# Reading a Binding Site One Mutant at a Time

Second in the target's chain, just behind the opening methionine, sits a lysine that the binder grips mostly through backbone hydrogen bonds. Around it lie greasy strand residues, and beyond them helices that mix oily and charged side chains. The target is an aspartate/glutamate racemase family protein from the Bacillus cereus group, and the sequence shown may be only one of its domains. The binder is a minibinder of 69 residues.

Target sequence: MKTIGLIGGMSWESTSEYYRIINEEIKERLGGLHSAKCLINSVDFEEIERCQSSGDWDGAGEILGNAAYSLQKGGADFIIICTNTMHKVVGKIKAKLIFQSYILLMQLQKQLKEKTFKRLVCLELHIQWSKISISHV

Starting binder sequence: ARIEITEEDKEKLLKLRRKVFKELIKVIVSIAISDSDDKKEDEKIIKELKKLQKDMDDLEKYIMKIIEA

Predicted complex (target, then binder):
Amino acid sequence: MKTIGLIGGMSWESTSEYYRIINEEIKERLGGLHSAKCLINSVDFEEIERCQSSGDWDGAGEILGNAAYSLQKGGADFIIICTNTMHKVVGKIKAKLIFQSYILLMQLQKQLKEKTFKRLVCLELHIQWSKISISHV
Amino acid sequence: ARIEITEEDKEKLLKLRRKVFKELIKVIVSIAISDSDDKKEDEKIIKELKKLQKDMDDLEKYIMKIIEA
Repeated sequence: MKTIGLIGGMSWESTSEYYRIINEEIKERLGGLHSAKCLINSVDFEEIERCQSSGDWDGAGEILGNAAYSLQKGGADFIIICTNTMHKVVGKIKAKLIFQSYILLMQLQKQLKEKTFKRLVCLELHIQWSKISISHV
Repeated sequence: ARIEITEEDKEKLLKLRRKVFKELIKVIVSIAISDSDDKKEDEKIIKELKKLQKDMDDLEKYIMKIIEA
């Protein structure tokens, strides 16, 4: 079983959900007492939110890049971003970030297949629910 | 300010989000438990990744439809 690197803290509640459901799925597929091999780097959400709200994508990229590097050094075989990173889907810039996440995923998929990368799989769910009156816990 | 969304739009958004999240978890677990020497497992993961990409595209298109209306 490969070791999963989780960049979390955006939010910590969302990260908890990823951790729980990943473990539930592994147990369902493998049975017994199987659980995920994982490392979590939980960033400070205030710092990320400040970058996002001010448009400081270089700052956000540095924080997330440092987290990814730390997880890779720690023995993660691939990395996911546990995020409900909520952007207003307003303006073409926000839509462009969603498309870039898809392109990155396809590139990482190719590298995993070729085994030339112990890789960075950046999976980002880029949806803002805060302006929709939907109650969800 | 945003356009008020209908109850039908809320239900559709939740359904699309659940599809994306379910497929995302499947991809993560498939990568984690895969044998890196098994070409058939790699092809399965690629199919799951393409499915995830489609589900994310479907959700995005619906969000853009709501915003532009």

The binder's helix 1 does most of the touching. Its A32 pairs backbone to backbone with the target's K2 and rests on I4 and F78, while its I28, I25 and V29 cover the target's I22 and neighbors. Helix 2 lies mostly behind.

Each mutant below is built on the running best and replaces it only if it ranks better; otherwise its mutations are dropped. All structures and binding changes here are a model's predictions, not observations.

## Y18, L123 and the strand at I4 and F78

Would L13E + L24Q + L52E likely compromise the hold of the binder on the target?

Yes, likely compromising it; the mutant is predicted to bind less well than the start, which remains the running best. In helix 1, L24 packs on the target's Y18 and L123, and Q24 leaves both for M106. L13 only grazes I132, while E13 lies against L120. In helix 2, position 52 touches nothing before or after. The pose shifts, and the binder's I28 loses I22. An acid against a leucine is probably a poor match, though the three mutations cannot be separated.

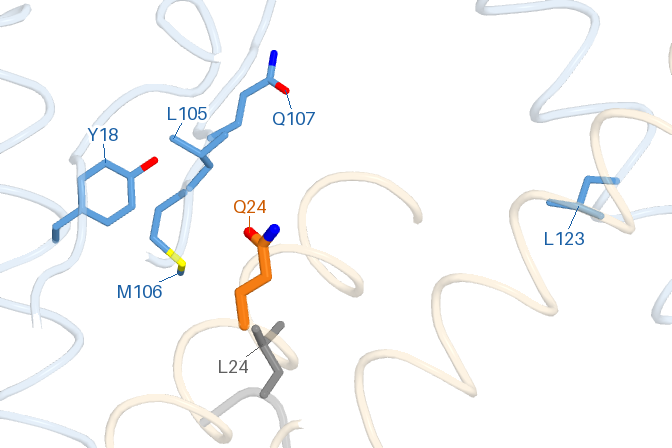
L24Q beside the target's Y18, L105, M106, Q107 and L123, with the old side chain gray, the new one orange and the target's residues blue. Each close-up shows one of several predicted models, with close polar atoms joined by dashes; a bond that most other predictions lack is treated as absent in the text.

Does L24A + A32V compromise recognition of the target?

Yes, recognition is predicted to be badly compromised, and the start stays the running best. A24 has no steady contact where L24 held the target's Y18 and L123. V32, also in helix 1, keeps its backbone pairing with K2 and its packing on I4 and F78, and adds M1. Alanine is probably too short to replace leucine at position 24, but the share owed to V32 is unknown.

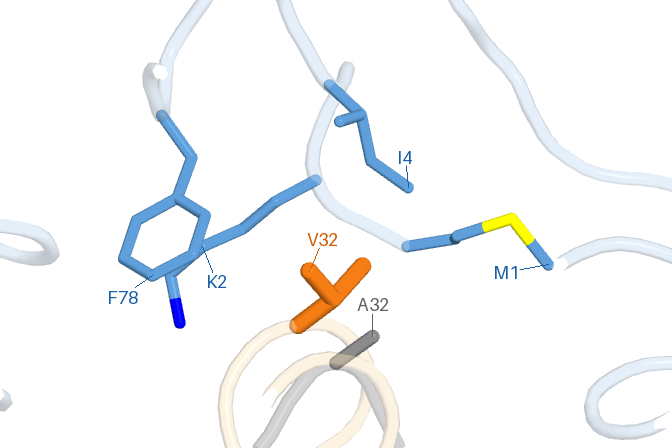
A32V beside the target's M1, K2, I4 and F78.

Suppose A32L + I46L + M64P were introduced into the binder. What would happen to its binding?

It would probably weaken, so the start is kept. L32 holds the backbone pairing with the target's K2 and touches more than A32 did, adding packing on K2 and I26 to that on I4 and F78. Positions 46 and 64, both in helix 2, have no steady contact in either version. More contact does not bring better predicted binding here; perhaps the larger side chain crowds a site that suits alanine, though M64P may also contribute.

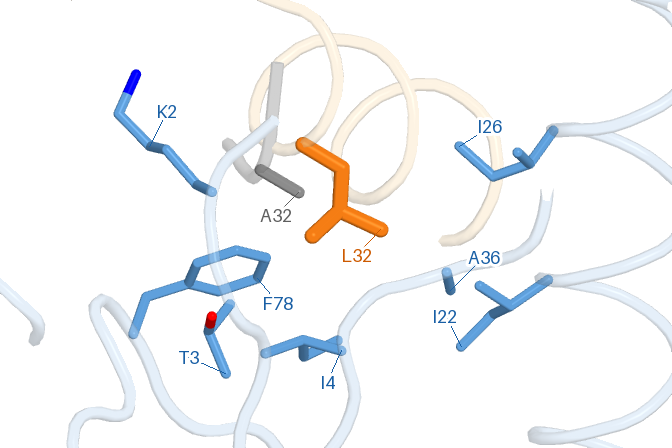
A32L beside the target's K2, T3, I4, I22, I26, A36 and F78.

## The ground around Y18 and R29

Would F21N + I46V + E60Q likely compromise the hold of the binder on the target?

Yes, the predicted hold loosens, and the running best does not change. F21, in helix 1, packs on the target's Y18 and I21; N21 merely brushes Y18. In helix 2, V46 comes only marginally near F117, and position 60 has no steady contact before or after. The likeliest reason is that asparagine, smaller and polar, cannot replace an aromatic ring against Y18 and I21.

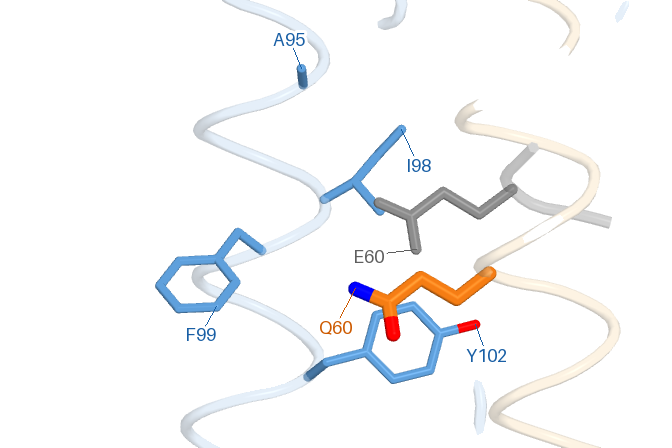
E60Q beside the target's A95, I98, F99 and Y102.

Does K10E + V20L + K44R compromise recognition of the target?

No, recognition is predicted to be about the same, and without a gain the mutations are not carried forward. In helix 1, position 10 touches nothing steadily as lysine or glutamate, and L20 has only a faint contact with the target's L125. In helix 2, K44 sits near R29, a neighbor of like charge, and R44 has no steady contact. With so little touching the target at these positions, a small effect is unsurprising.

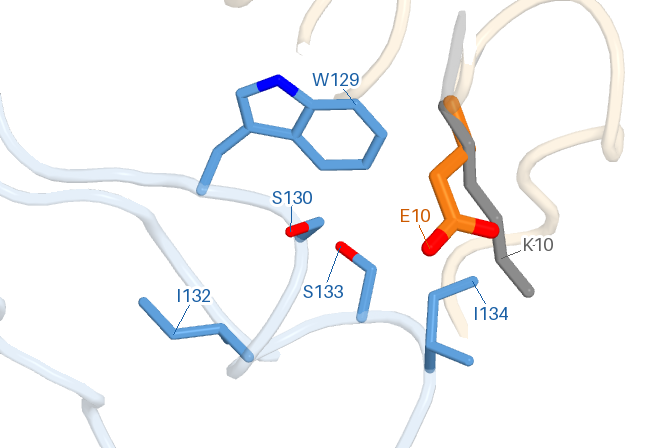
K10E beside the target's W129, S130, I132, S133 and I134.

Suppose I5L + L24K were introduced into the binder. What would happen to its binding?

It would likely improve, and this mutant becomes the running best, carrying both mutations forward. K24 still packs on the target's Y18 and L123. It also hydrogen-bonds to Y18 and to the backbone of I81, and forms a salt bridge with E124. L5, in the loop before helix 1, gives up I5's packing on I132, while the binder's V27 gains L123. The new charge pairing probably helps, since neither glutamine nor alanine could supply it, but I5L came along and its share is unknown.

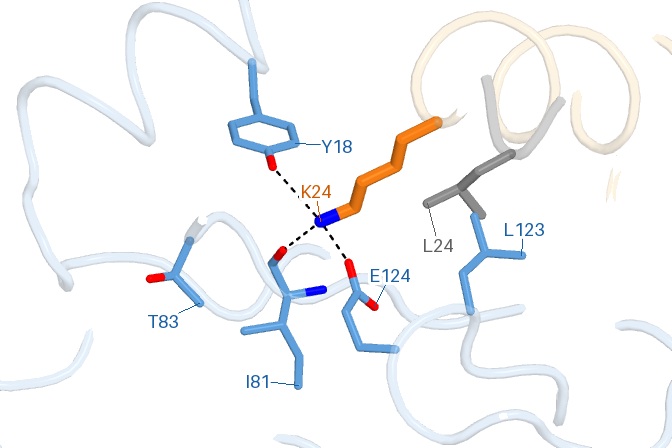
L24K beside the target's Y18, I81, T83, L123 and E124.

## From the I21 to R29 helix to K2

Would I25V + D37E likely compromise the hold of the binder on the target?

Yes, severely, according to the prediction; the running best stands. I25, in helix 1, packs on the target's Y18, I21, I22 and E25. V25 keeps the last three but loses Y18, and the binder settles in a different pose. D37, in the loop between the helices, has no steady contact, nor does E37. Valine is one carbon shorter than isoleucine, which may explain the lost contact, though hardly the whole of so large a drop.

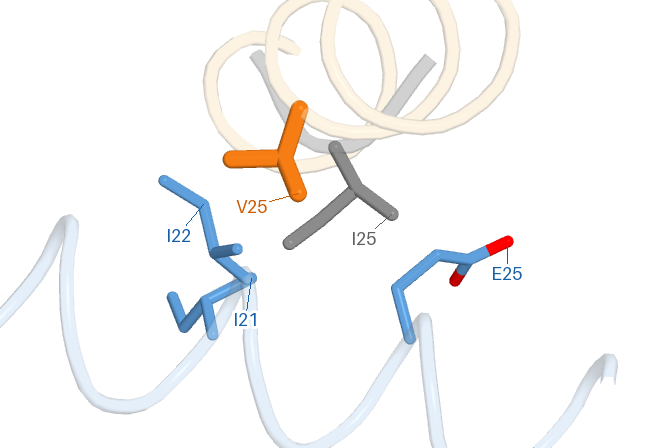
I25V beside the target's I21, I22 and E25, with the old binder laid onto the new pose.

Does A32K + D42E compromise recognition of the target?

Yes, recognition is predicted to be heavily compromised, and the running best is unchanged. A32 pairs with the backbone of the target's K2 and rests on I4 and F78. With K32 the model finds no arrangement it trusts, so new contacts cannot be read. D42, in helix 2, had no steady contact to lose. A long, charged side chain is probably unwelcome so close to I4, F78 and another lysine.

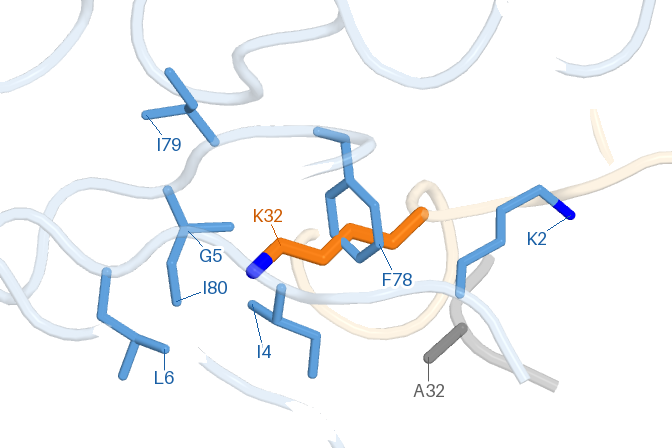
A32K beside the target's K2, I4, G5, L6, F78, I79 and I80, with the variant laid onto the earlier design's pose.

Suppose V29A + D37L + I45V were introduced into the binder. What would happen to its binding?

It would probably weaken a great deal, leaving the running best in place. V29, in helix 1, packs on the target's I22, E25, I26 and R29. Positions 37, in the loop, and 45, in helix 2, had no steady contact. The mutant yields no trustworthy pose, so what A29 touches is unknown. Alanine offers less surface than valine to that target helix, a plausible cause, but the other two mutations are not ruled out.

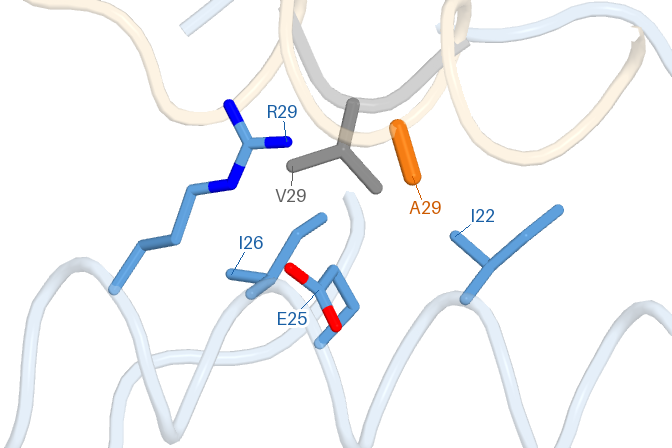
V29A beside the target's I22, E25, I26 and R29, with the variant laid onto the earlier design's pose.

## The N84 loop and the strand at I80

Would R17D + Q53T + E60M likely compromise the hold of the binder on the target?

Unlikely; the predicted hold stays about the same, and none of the three is carried forward. In helix 1, R17 scarcely meets the target's N84, whereas D17 packs on M86 and hydrogen-bonds to its backbone. In helix 2, T53 loses Q53's packing on H126, and M60 gains Y102. The shifted pose also brings the binder's L13 to M86, L14 to H87 and F21 to T85. The contacts do not show why these gains fail to raise the ranking.

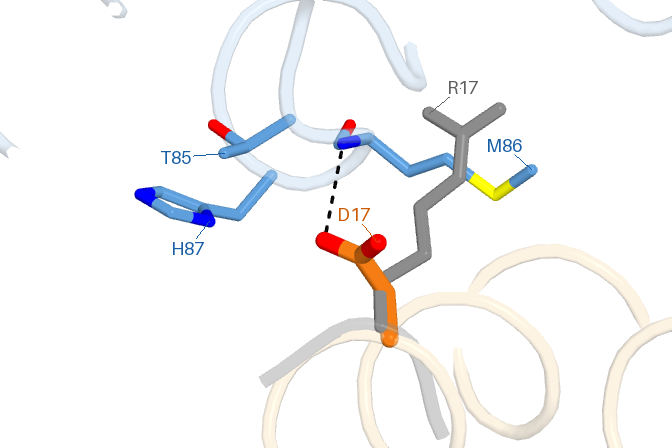
R17D beside the target's T85, M86 and H87, with the old binder laid onto the new pose.

Does I46K + Q53I compromise recognition of the target?

Yes, recognition is predicted to be greatly compromised, so the running best holds. Both positions are in helix 2. Q53 packs on the target's H126; I53 packs on I80 instead, in a different pose. K46 only skims D77, where I46 had no steady contact. The contacts do not explain the size of the loss: T53 also gave up H126, in a mutant predicted to bind about as well as its parent.

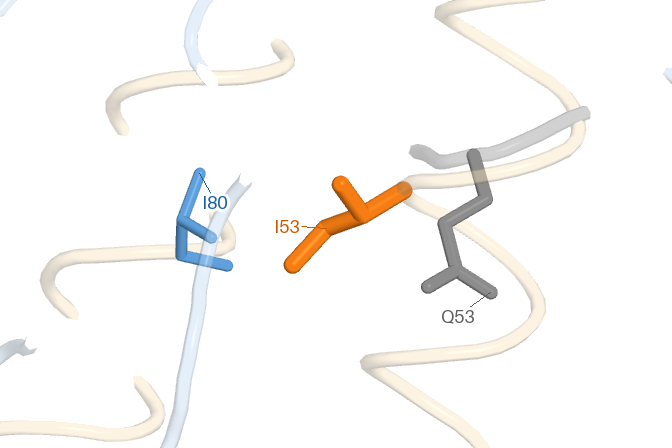
Q53I beside the target's I80, with the old binder laid onto the new pose.

Suppose I28F + S30T were introduced into the binder. What would happen to its binding?

It would probably weaken severely, and the running best remains. I28, in helix 1, packs on the target's I4, I22, F78, I80 and L123. F28 keeps only I80, in a different pose. Two residues on, T30 retains S30's hydrogen bond to R29. The bulkier phenylalanine probably does not fit where isoleucine did, although S30T cannot be fully cleared.

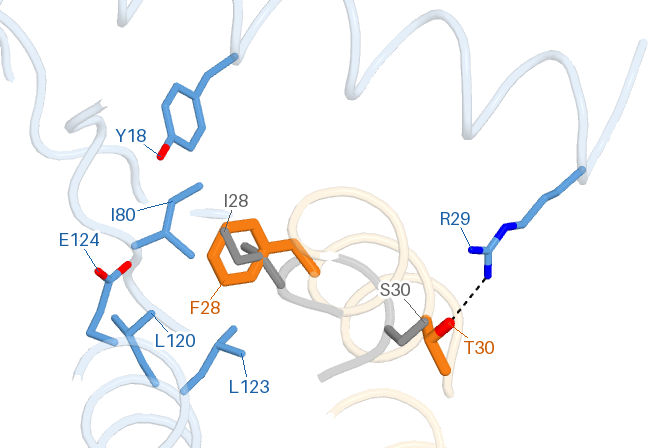
I28F + S30T beside the target's Y18, R29, I80, L120, L123 and E124, with the old binder laid onto the new pose.

Would F21Y + A32F + L52R likely compromise the hold of the binder on the target?

Yes, the hold is predicted to suffer badly, and nothing is carried forward. In the running best, F21 packs on the target's E17, Y18 and I21, A32 on I4 and F78, and helix 2's L52 on L123. The mutant gives no reliable pose, so its contacts are unknown. Phenylalanine is much larger than the alanine it replaces at position 32, a likely source of trouble, but the three mutations cannot be told apart.

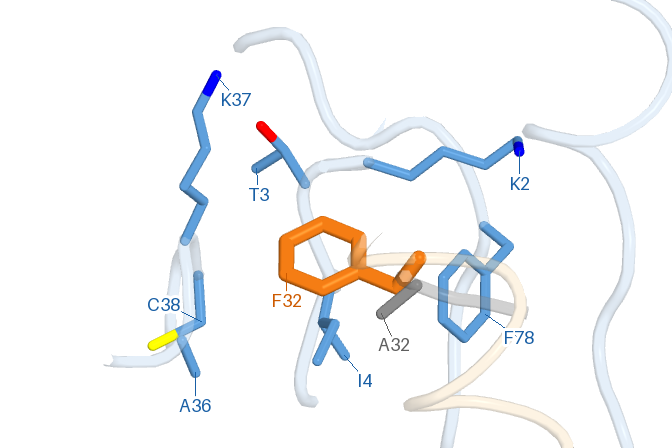
A32F beside the target's K2, T3, I4, A36, K37, C38 and F78, with the variant laid onto the earlier design's pose.

## The helix carrying K92, I98 and Y102

Does R17D + L52F + M64Q compromise recognition of the target?

No, recognition is predicted to improve, and all three mutations enter the running best. D17 packs on the target's I98 and Y102 and hydrogen-bonds to Y102, where R17 had little more than a glancing contact with N84. In helix 2, F52 keeps L52's packing on L123, and Q64 only touches the edge of M106. The pose shifts: the binder's I3 reaches F99 and L5 reaches K96 and F99, while F21 loses E17 and I31 its backbone hydrogen bond to K2. Aspartate's small polar side chain may suit this spot, but the gain belongs to the set.

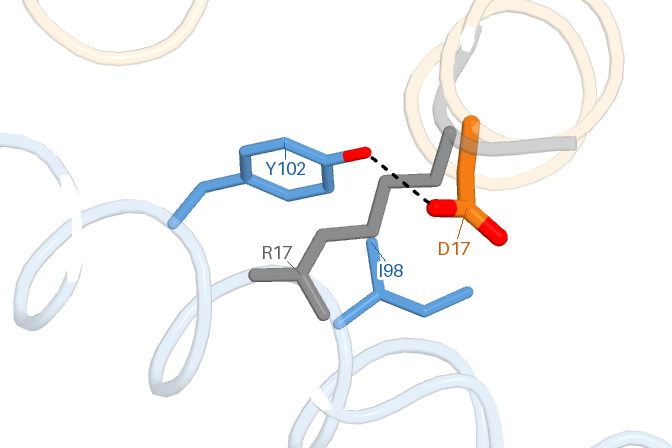
R17D beside the target's I98 and Y102, with the old binder laid onto the new pose.

Suppose K10A + S36D were introduced into the binder. What would happen to its binding?

Probably little change at all, so neither mutation is kept. K10, in helix 1, packs on the target's K92 and A95 despite K92's like charge; A10 barely meets either. In the loop between the helices, S36 has a faint contact with K2, and D36 makes a salt bridge to it. Elsewhere, the binder's L5 gains A95 and a backbone hydrogen bond to K92, while L13 gains I98 and L14 loses it. Relief of like charge and the new salt bridge may simply offset the lost packing.

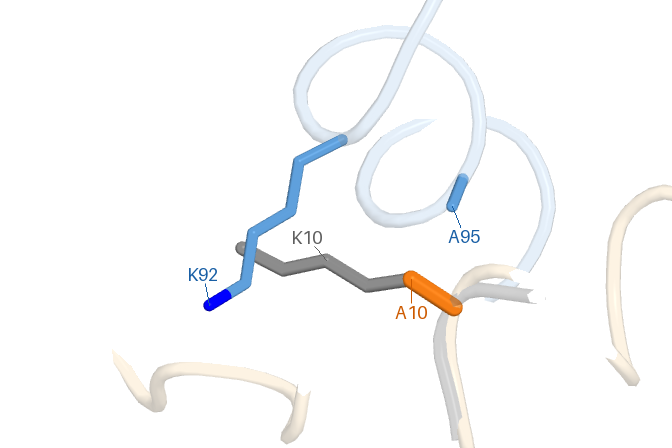
K10A beside the target's K92 and A95.

Would I3V + L14H likely compromise the hold of the binder on the target?

Unlikely; the hold probably stays the same, and the running best is retained. V3, in the leading loop, packs on the target's F99 just as I3 did. In helix 1, L14 packs on K94, A95 and I98, and H14 keeps only K94. Small gains appear elsewhere: the binder's K24 packs on L123, I25 on I22 and M56 on L105. These may make up for what the more polar histidine gives away.

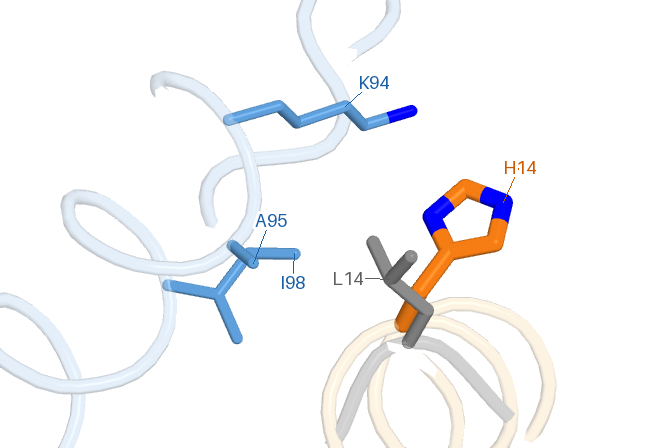
L14H beside the target's K94, A95 and I98.

Does D57N + L59P compromise recognition of the target?

Yes, recognition is predicted to be strongly compromised, and the running best stays. Both positions are in helix 2. L59 packs on the target's Y102, while P59 packs on F99 in a different pose; position 57 has no steady contact either way. Proline generally disrupts helices, so it is the likelier culprit, although the contacts alone do not prove it.

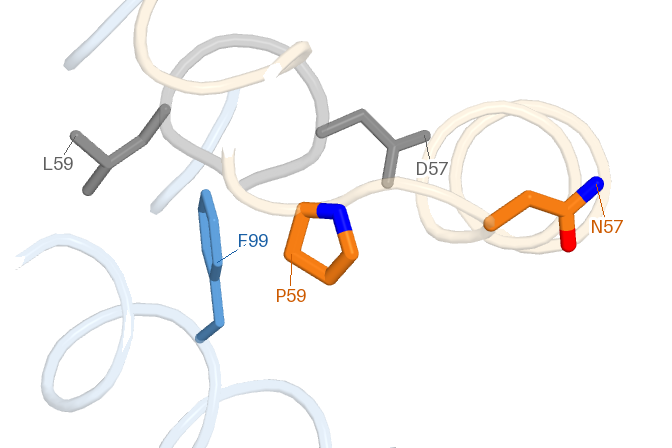
L59P + D57N beside the target's F99, with the old binder laid onto the new pose.

Suppose L13K + D17H were introduced into the binder. What would happen to its binding?

It would probably weaken, and the running best is kept. Both changes are in helix 1. L13 packs on the target's F99, and K13 has no steady contact. D17 gives up I98, Y102 and its hydrogen bond to Y102, leaving H17 with a slight touch on N84. The pose shifts, and the binder's I3 and L5 also lose F99. A charged lysine is probably a poor substitute for leucine beside F99, but D17H may matter as much.

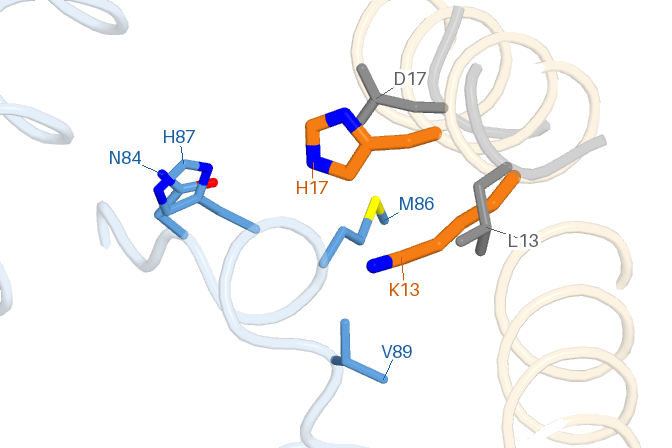
D17H + L13K beside the target's N84, M86, H87 and V89, with the old binder laid onto the new pose.

Would D17W + V27F likely compromise the hold of the binder on the target?

Yes, the predicted loss is large, and the running best is unchanged. W17 packs on the target's T85 and M86, abandoning D17's contacts with I98 and Y102. F27, also in helix 1, keeps V27's packing on L123. As the pose shifts, the binder's L5 loses K96, K10 loses A95 and L14 trades K94 for H87. Tryptophan is far bulkier than aspartate and uncharged, which may be why position 17 moves away, though V27F could contribute.

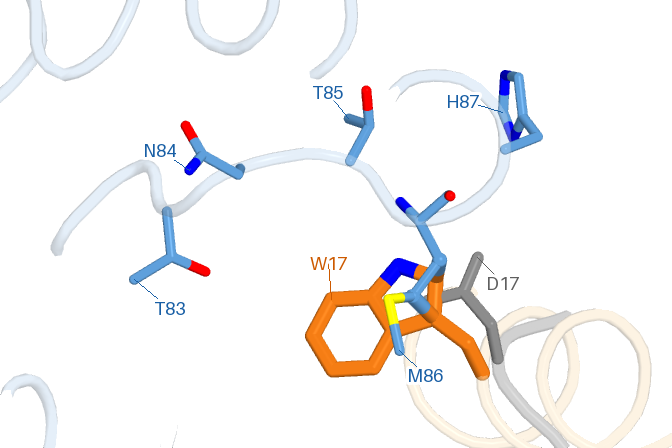
D17W beside the target's T83, N84, T85, M86 and H87, with the old binder laid onto the new pose.

## What this target wants from a binder

The best design overall is the start plus I5L, L24K, R17D, L52F and M64Q. It is predicted to bind far better than the start.

Final binder sequence: ARIELTEEDKEKLLKLDRKVFKEKIKVIVSIAISDSDDKKEDEKIIKELKKFQKDMDDLEKYIQKIIEA

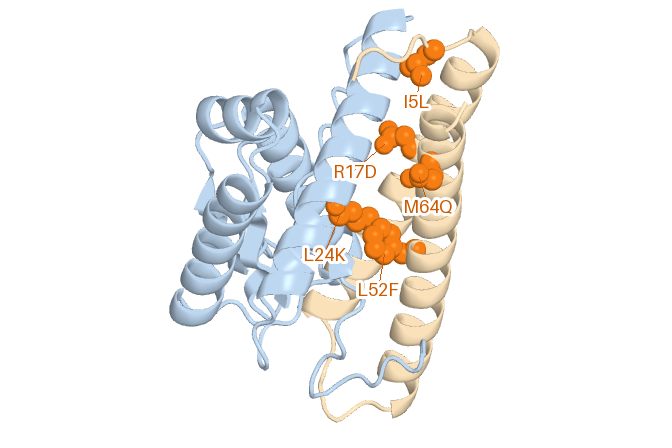
The whole final complex, with the target pale blue, the binder pale orange and the side chains that differ from the start as orange spheres.

The predictions favor a helix 1 that presents a small residue at position 32, against the target's K2, I4 and F78. Valine, leucine, lysine and phenylalanine all rank below alanine there, always with other mutations present. Nearby, they favor keeping isoleucine at 25 and 28 and valine at 29, over the target's I21, I22, I26 and I80; the single replacement tried at each came with a large predicted loss. F21 also appears worth keeping against Y18 and I21.

At position 24 they favor lysine, which can answer E124 with opposite charge; glutamine and alanine fare worse. At position 17 they favor aspartate beside I98 and Y102, over histidine or tryptophan, though its benefit appears in only one of the two sets that introduced it. At position 13, leucine looks better than either charge tried.

In helix 2, the predictions favor a greasy residue at 52, facing L123, and leucine at 59, facing Y102. They advise against proline in this helix, and isoleucine at 53 is suspect. Positions 3, 10, 14 and 36 appear more forgiving. Since every mutation was tried in company, these are leanings rather than proofs, and whether any of these designs truly binds remains unknown.